# Reshaping a minibinder for a Dabb family protein

Our target, a Dabb family protein from Brachymonas: MIKHIVIWSLHNPADAPRMKELLESCRHCVPGIITLEVGLRSDGLEANADIVLYSVFEDKAALDAYQDHPDHMAVKAKVKPMCSSRTVLDYAA

Our starting design, an 87-residue minibinder: SSEELEERMARLLEELYERYGDEFDELMERYAREIREMEREGRPEEFTRERMEELMDILAEEFPDFFEENEIDIEEFKEYLYDLILS

The target's site is mostly helical, with acidic D64, D68 and D71, nonpolar P70, M73, A74, A77 and P81, and several lysines. The binder meets it with helices 1 and 4. Every structure and binding effect here is computed rather than measured. Each step modifies the baseline, the best design so far.

## E14R, R33I, R36A

We begin with E to R at position 14, R to I at 33 and R to A at 36. E14 grazes target A74 and K78, both arginines form salt bridges with target D68, and R33 also rests on target D64.

The predicted effect on affinity is strongly detrimental. No reliable pose emerges, perhaps because D68 loses both positive partners.

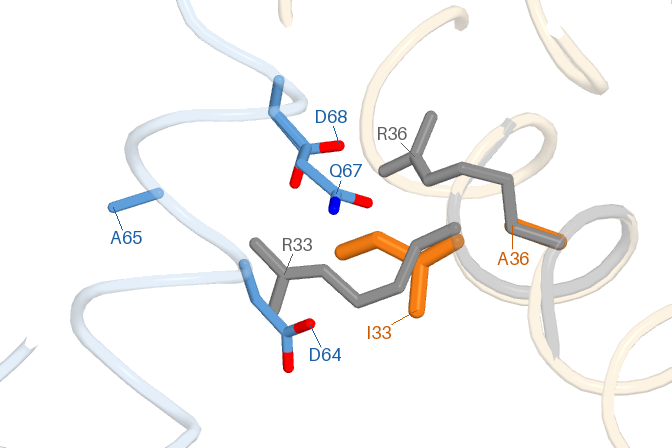
R33I and R36A laid onto the starting pose near target D64 and D68, with old side chains gray, new ones orange and target residues blue. Only one of the repeated predictions is pictured each time, with dashes for its possible hydrogen bonds; the discussion ignores those that don't recur across predictions.

## E3Q, R8Y, E29S

Next come E to Q at position 3, R to Y at 8 and E to S at 29. Only E29 has steady contact, lying against the like-charged target D68.

On this prediction, binding would be about the same. S29 hydrogen-bonds to the D68 backbone, Q3 brushes target H11 and P81, and Y8 finds no partner. We keep the starting design.

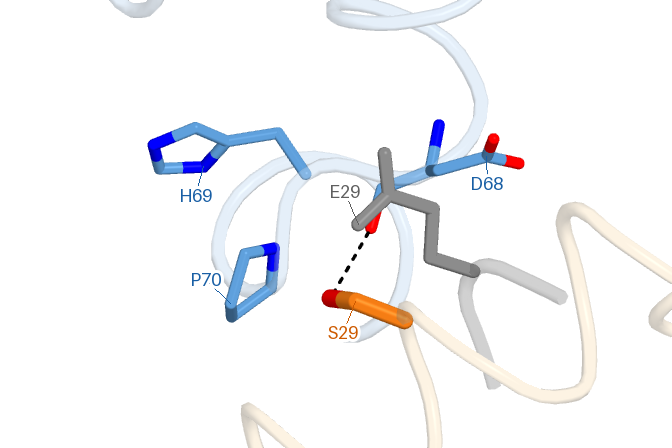
E29S beside target D68, H69 and P70.

## R33I, R36F, R40H

Now take R to I at position 33, R to F at 36 and R to H at 40. The first two pair with target D68, while R40 hydrogen-bonds to target Q67 near K60.

In this binder, the substitutions sharply reduce predicted binding, leaving no trustworthy pose. An aromatic ring at 36 seems unable to replace the missing charges.

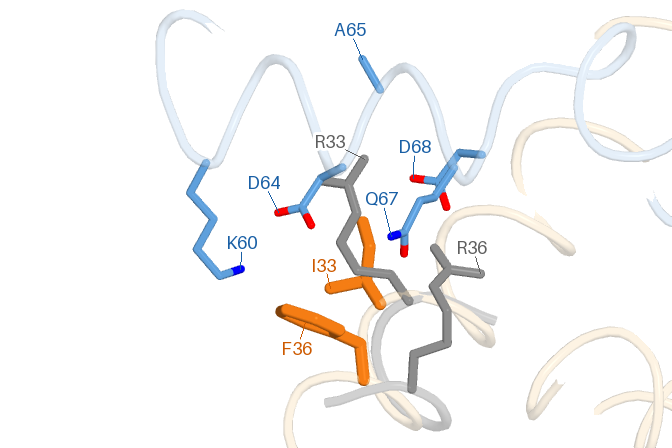
R36F and R33I laid onto the starting pose near target D64, Q67 and D68.

## E6D, R40N, D83Q

We try E to D at position 6, R to N at 40 and D to Q at 83. E6 pairs with target K80 and touches P81, R40 bonds to target Q67, and D83 skims K80.

With these substitutions, affinity will probably stay put, and so does the baseline. The shorter D6 keeps the salt bridge, Q83 still skims K80, and N40 loses contact, suggesting that R40 is dispensable here.

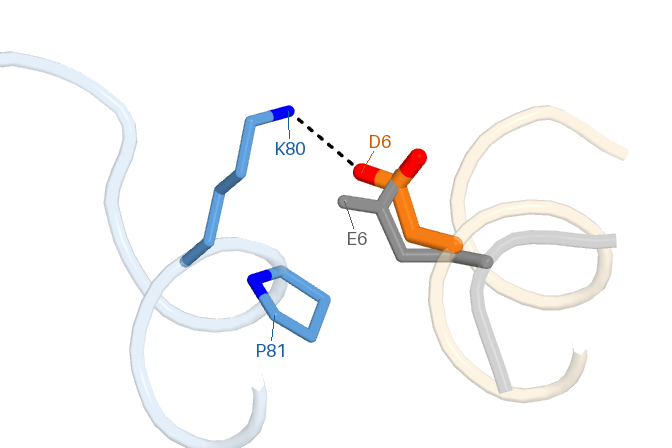
E6D beside target K80 and P81.

## A10E, E29A, L86H

Consider A to E at position 10, E to A at 29 and L to H at 86. A10 and L86 lightly touch target A77 and R86 respectively, and E29 lies against target D68.

This set is expected to lower affinity, and its pose is uncertain. Glutamate may be too large or too charged beside A77, though we cannot separate the three substitutions.

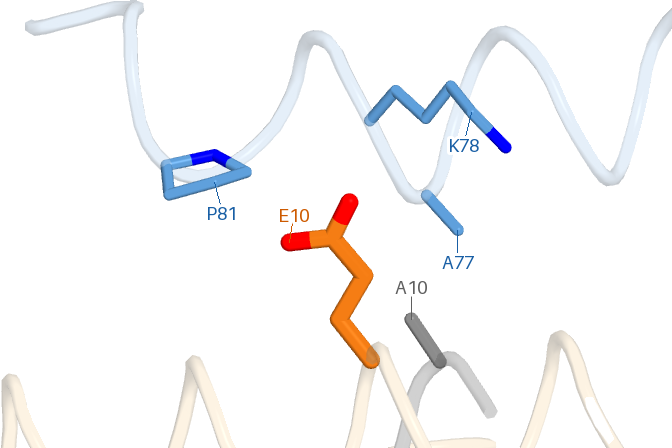
A10E near target A77, K78 and P81.

## L13Y, A32S, S87T

This step brings L to Y at position 13, A to S at 32 and S to T at 87. L13 and A32 lack steady contacts, while S87 leans on target K80 and makes a backbone hydrogen bond to K76.

For this variant, the modelled interface binds far better. Y13 covers target M73, A74 and A77, S32 hydrogen-bonds to target D68 and touches M73, and T87 makes a backbone bond to target R86. Binder R33 loses its salt bridge, and Y17 shifts to target D71 and A74. Burying a nonpolar patch and adding a hydrogen bond plausibly both help. This becomes our baseline.

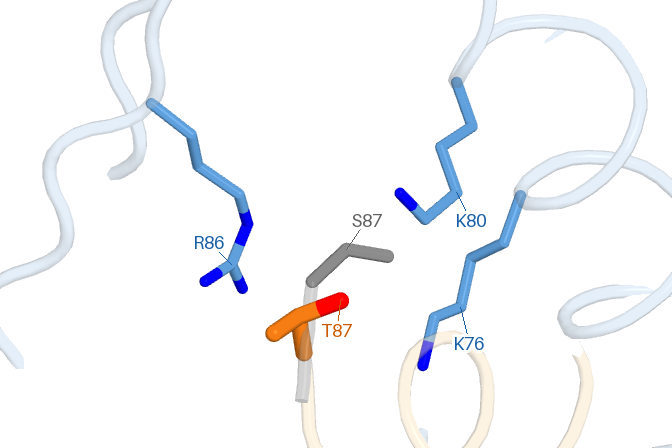
S87T among target K76, K80 and R86.

## E6D, A10V, R36S

From there we make E to D at position 6, A to V at 10 and R to S at 36. E6 pairs with target K80, A10 sits against target P81, and R36 pairs with target D68 alongside Q67.

The computed effect on affinity is severely detrimental, with no dependable pose. Since D6 was tolerated earlier, suspicion falls on the lost arginine or crowding by valine.

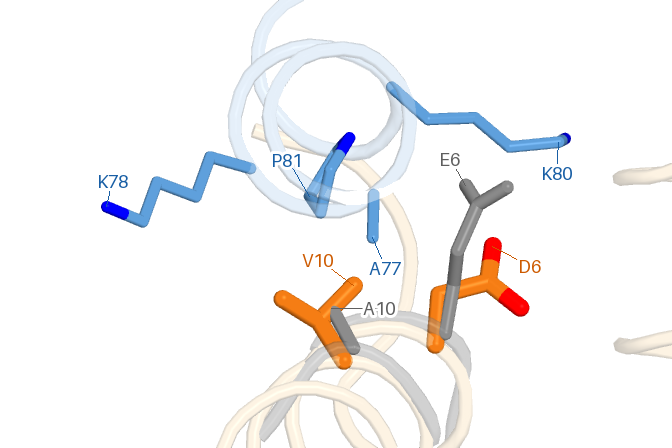
A10V and E6D laid onto the baseline pose near target A77, K80 and P81.

## E7K, E14F, E29R

Next are E to K at position 7, E to F at 14 and E to R at 29. E7 grazes target P81, E14 rests on target K78, and E29 on target D68 and P70.

On this prediction, binding would be weaker. K7 meets P81, F14 stays on K78, and R29 touches D68 without forming a salt bridge. Binder A10 and S32 slip off target P81 and M73 respectively, which may outweigh new salt bridges from R33 and E37.

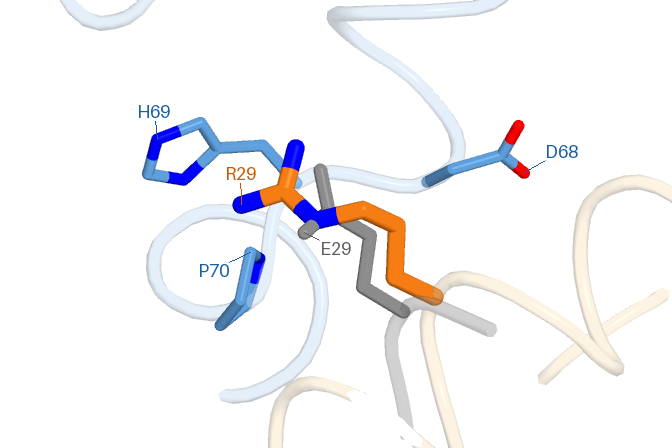
E29R beside target D68, H69 and P70.

## Y13M, D25N, L84M

Take Y to M at position 13, D to N at 25 and L to M at 84. Y13 spans target M73, A74 and A77, D25 touches target P70 near D71, and L84 lies on target K76 and A77.

In this binder, the trio greatly reduces predicted binding. N25 keeps P70 and M84 adds target K80, but M13 reaches only A77, and binder Y17 and S32 lose their hydrogen bonds. The broad ring at 13 may help seat the whole helix.

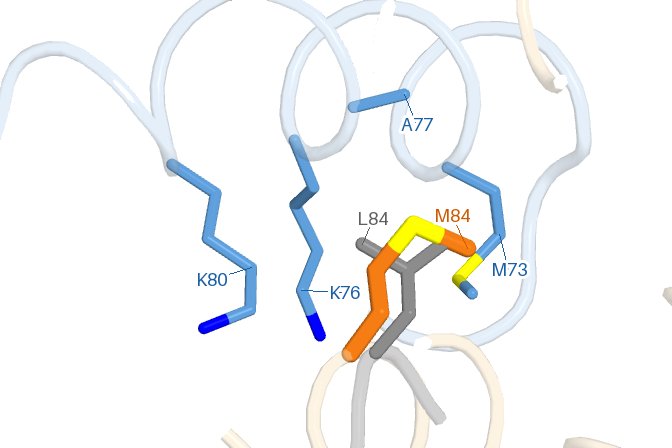
L84M among target M73, K76, A77 and K80.

## E7V, E29T, R36M

Now come E to V at position 7, E to T at 29 and R to M at 36. E7 skims target P81, E29 contacts target D68 and P70, and R36 pairs with D68.

With these substitutions, affinity will probably fall steeply. V7 settles on P81, T29 loosens its hold, and M36 touches target Q67 but cannot form a salt bridge. Binder S32 also lets go of D68. R33 pairs with D68 instead, apparently without compensating.

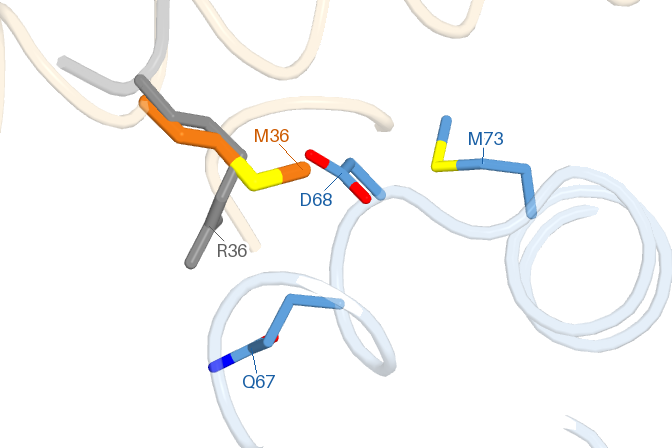
R36M near target Q67, D68 and M73.

## E29I, R36M, I85R

Here we have E to I at position 29, R to M at 36 and I to R at 85. E29 and R36 both meet target D68, and I85 brushes target M73 and K76.

These substitutions are expected to lower affinity substantially, and no credible pose appears. Nonpolar side chains probably suit D68 poorly, and R85 may repel K76.

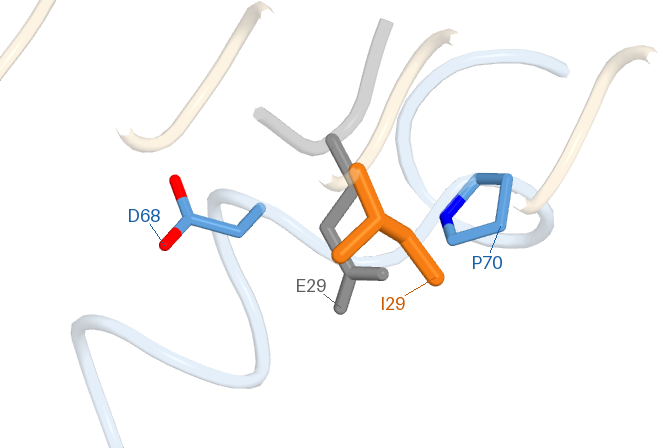
E29I beside target D68 and P70.

## E14Q, Y80M, D83Q

We turn to E to Q at position 14, Y to M at 80 and D to Q at 83. E14 touches target K78, Y80 grazes target A77 and K80, and D83 now forms a salt bridge with K80.

For this variant, the modelled interface binds far worse, with no secure pose. Removing acids beside lysines could explain it. Q83 was tolerated earlier, but that baseline lacked this bridge.

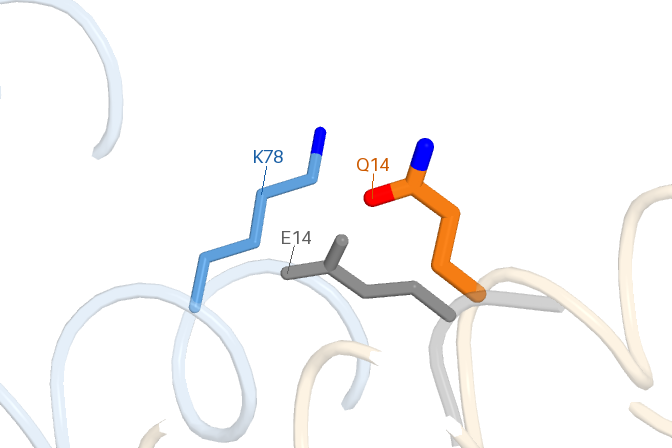
E14Q laid onto the baseline pose beside target K78.

## E14S, Y17A, R33L

Consider E to S at position 14, Y to A at 17 and R to L at 33. E14 rests on target K78, Y17 hydrogen-bonds to target D71 and touches A74, and R33 only skims target D68.

The predicted effect on affinity is detrimental. L33 stays marginal, S14 hardly reaches K78, and A17 loses contact. The missing tyrosine ring and hydroxyl are a likely cost.

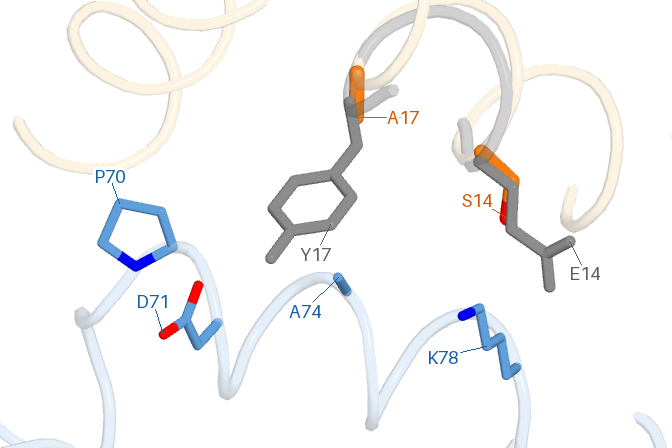
Y17A and E14S near target P70, D71, A74 and K78.

## E3L, Y13V, E14D

Next are E to L at position 3, Y to V at 13 and E to D at 14. E3 brushes target H11, Y13 covers target M73, A74 and A77, and E14 touches target K78.

On this prediction, binding would be weaker. L3 settles against H11, but V13 and D14 only graze A77 and K78, and binder Y17 loses its hydrogen bond. Valine is probably too small for this patch.

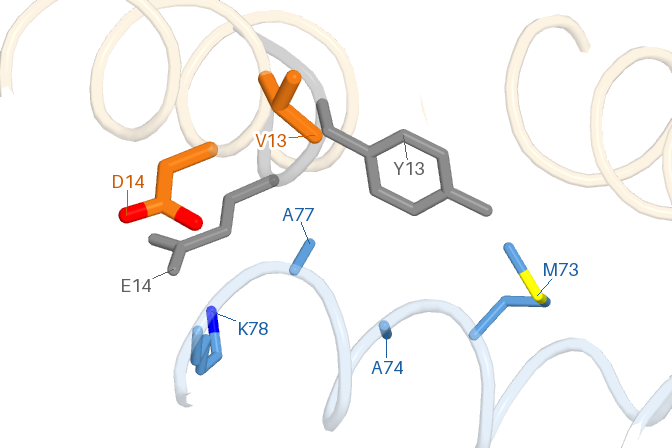
Y13V and E14D facing target M73, A74, A77 and K78.

## E3L, A10S, R33K

We try E to L at position 3, A to S at 10 and R to K at 33. E3 and R33 lightly touch target H11 and D68 respectively, and A10 sits on target P81.

In this binder, the substitutions boost predicted binding. L3 contacts H11 and P81, while S10 keeps P81 and hydrogen-bonds to the target's A77 backbone. K33 remains marginal, so the gain likely comes from the other two. We carry all three into a new baseline.

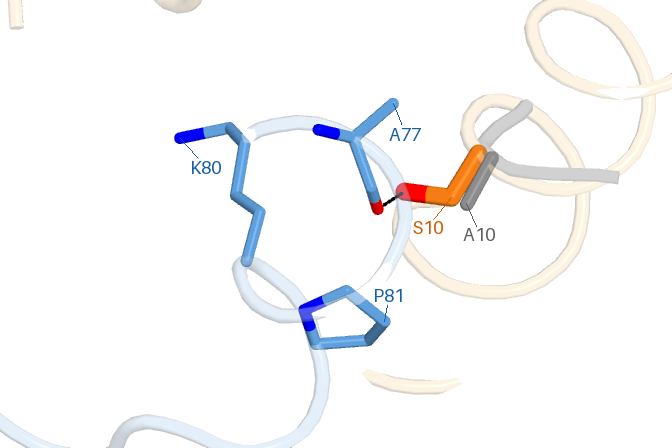
A10S beside target A77, K80 and P81.

## E6D, Y17L, E29S

Take E to D at position 6, Y to L at 17 and E to S at 29. E6 pairs with target K80, Y17 bonds to target D71, and E29 lies on target D68 and P70.

With these substitutions, affinity will probably drop sharply. D6 loses the salt bridge, L17 retains only target A74, and S29 scarcely makes contact. D6 and S29 were each tolerated on the starting design, which points toward the lost tyrosine, although context may matter.

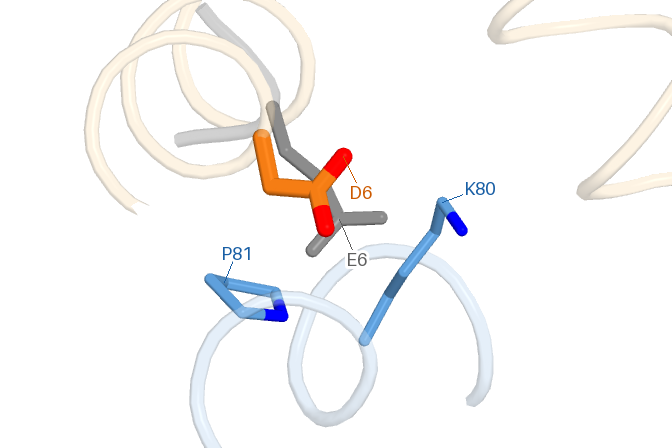
E6D near target K80 and P81.

## E6D, E14D, Y80F

Now come E to D at position 6, E to D at 14 and Y to F at 80. E6 and Y80 both contact target K80, and E14 contacts target K78.

This set is expected to leave affinity roughly intact. D6 and D14 form salt bridges with K80 and K78, and F80 lies on target A77 and K80. Preserving charge and ring seems sufficient here. The baseline stands.

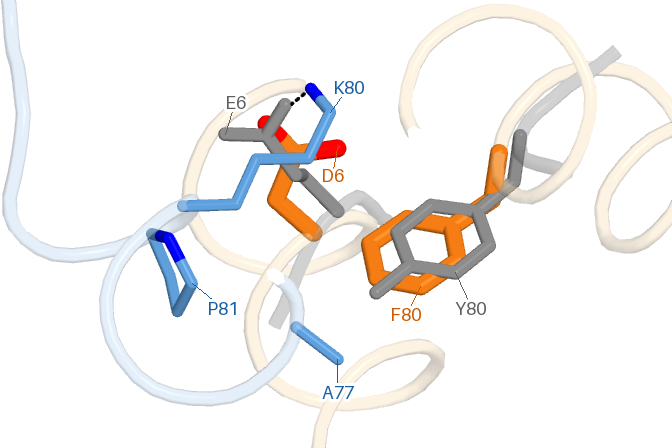
E6D and Y80F near target A77, K80 and P81.

## What this target wants

The best design overall carries E3L, A10S, L13Y, A32S, R33K and S87T. Its interface is confidently modelled, and it is predicted to bind far better than the start.

Its sequence: SSLELEERMSRLYEELYERYGDEFDELMERYSKEIREMEREGRPEEFTRERMEELMDILAEEFPDFFEENEIDIEEFKEYLYDLILT

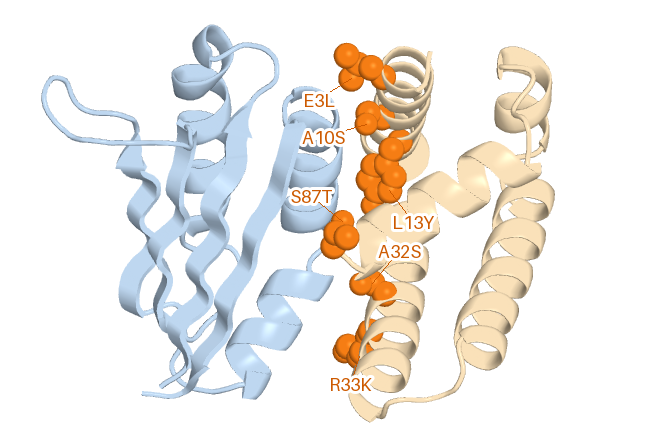
The final complex, with the target pale blue, the binder pale orange and side chains that differ from the start as orange spheres.

Because substitutions came in groups, each position's role is an inference. The predictions favor tyrosine at binder position 13 over target M73, A74 and A77, and tyrosine at 17 to bond with target D71. They favor R36 and S32 as partners for target D68, with E29 alongside.

Toward the target's lysines, they favor acids at binder positions 6, 14 and 83, and an aromatic ring at 80. Near target P81, they favor a nonpolar L3 and a small hydrogen-bonding S10. Binder L84 and T87 add backbone bonds to target K76 and R86, while positions 33 and 40 look less demanding.

The predictions argue against replacing R36, shrinking Y13 or Y17, or putting anything bulkier than serine at 10. Every variant that does so is predicted to bind worse.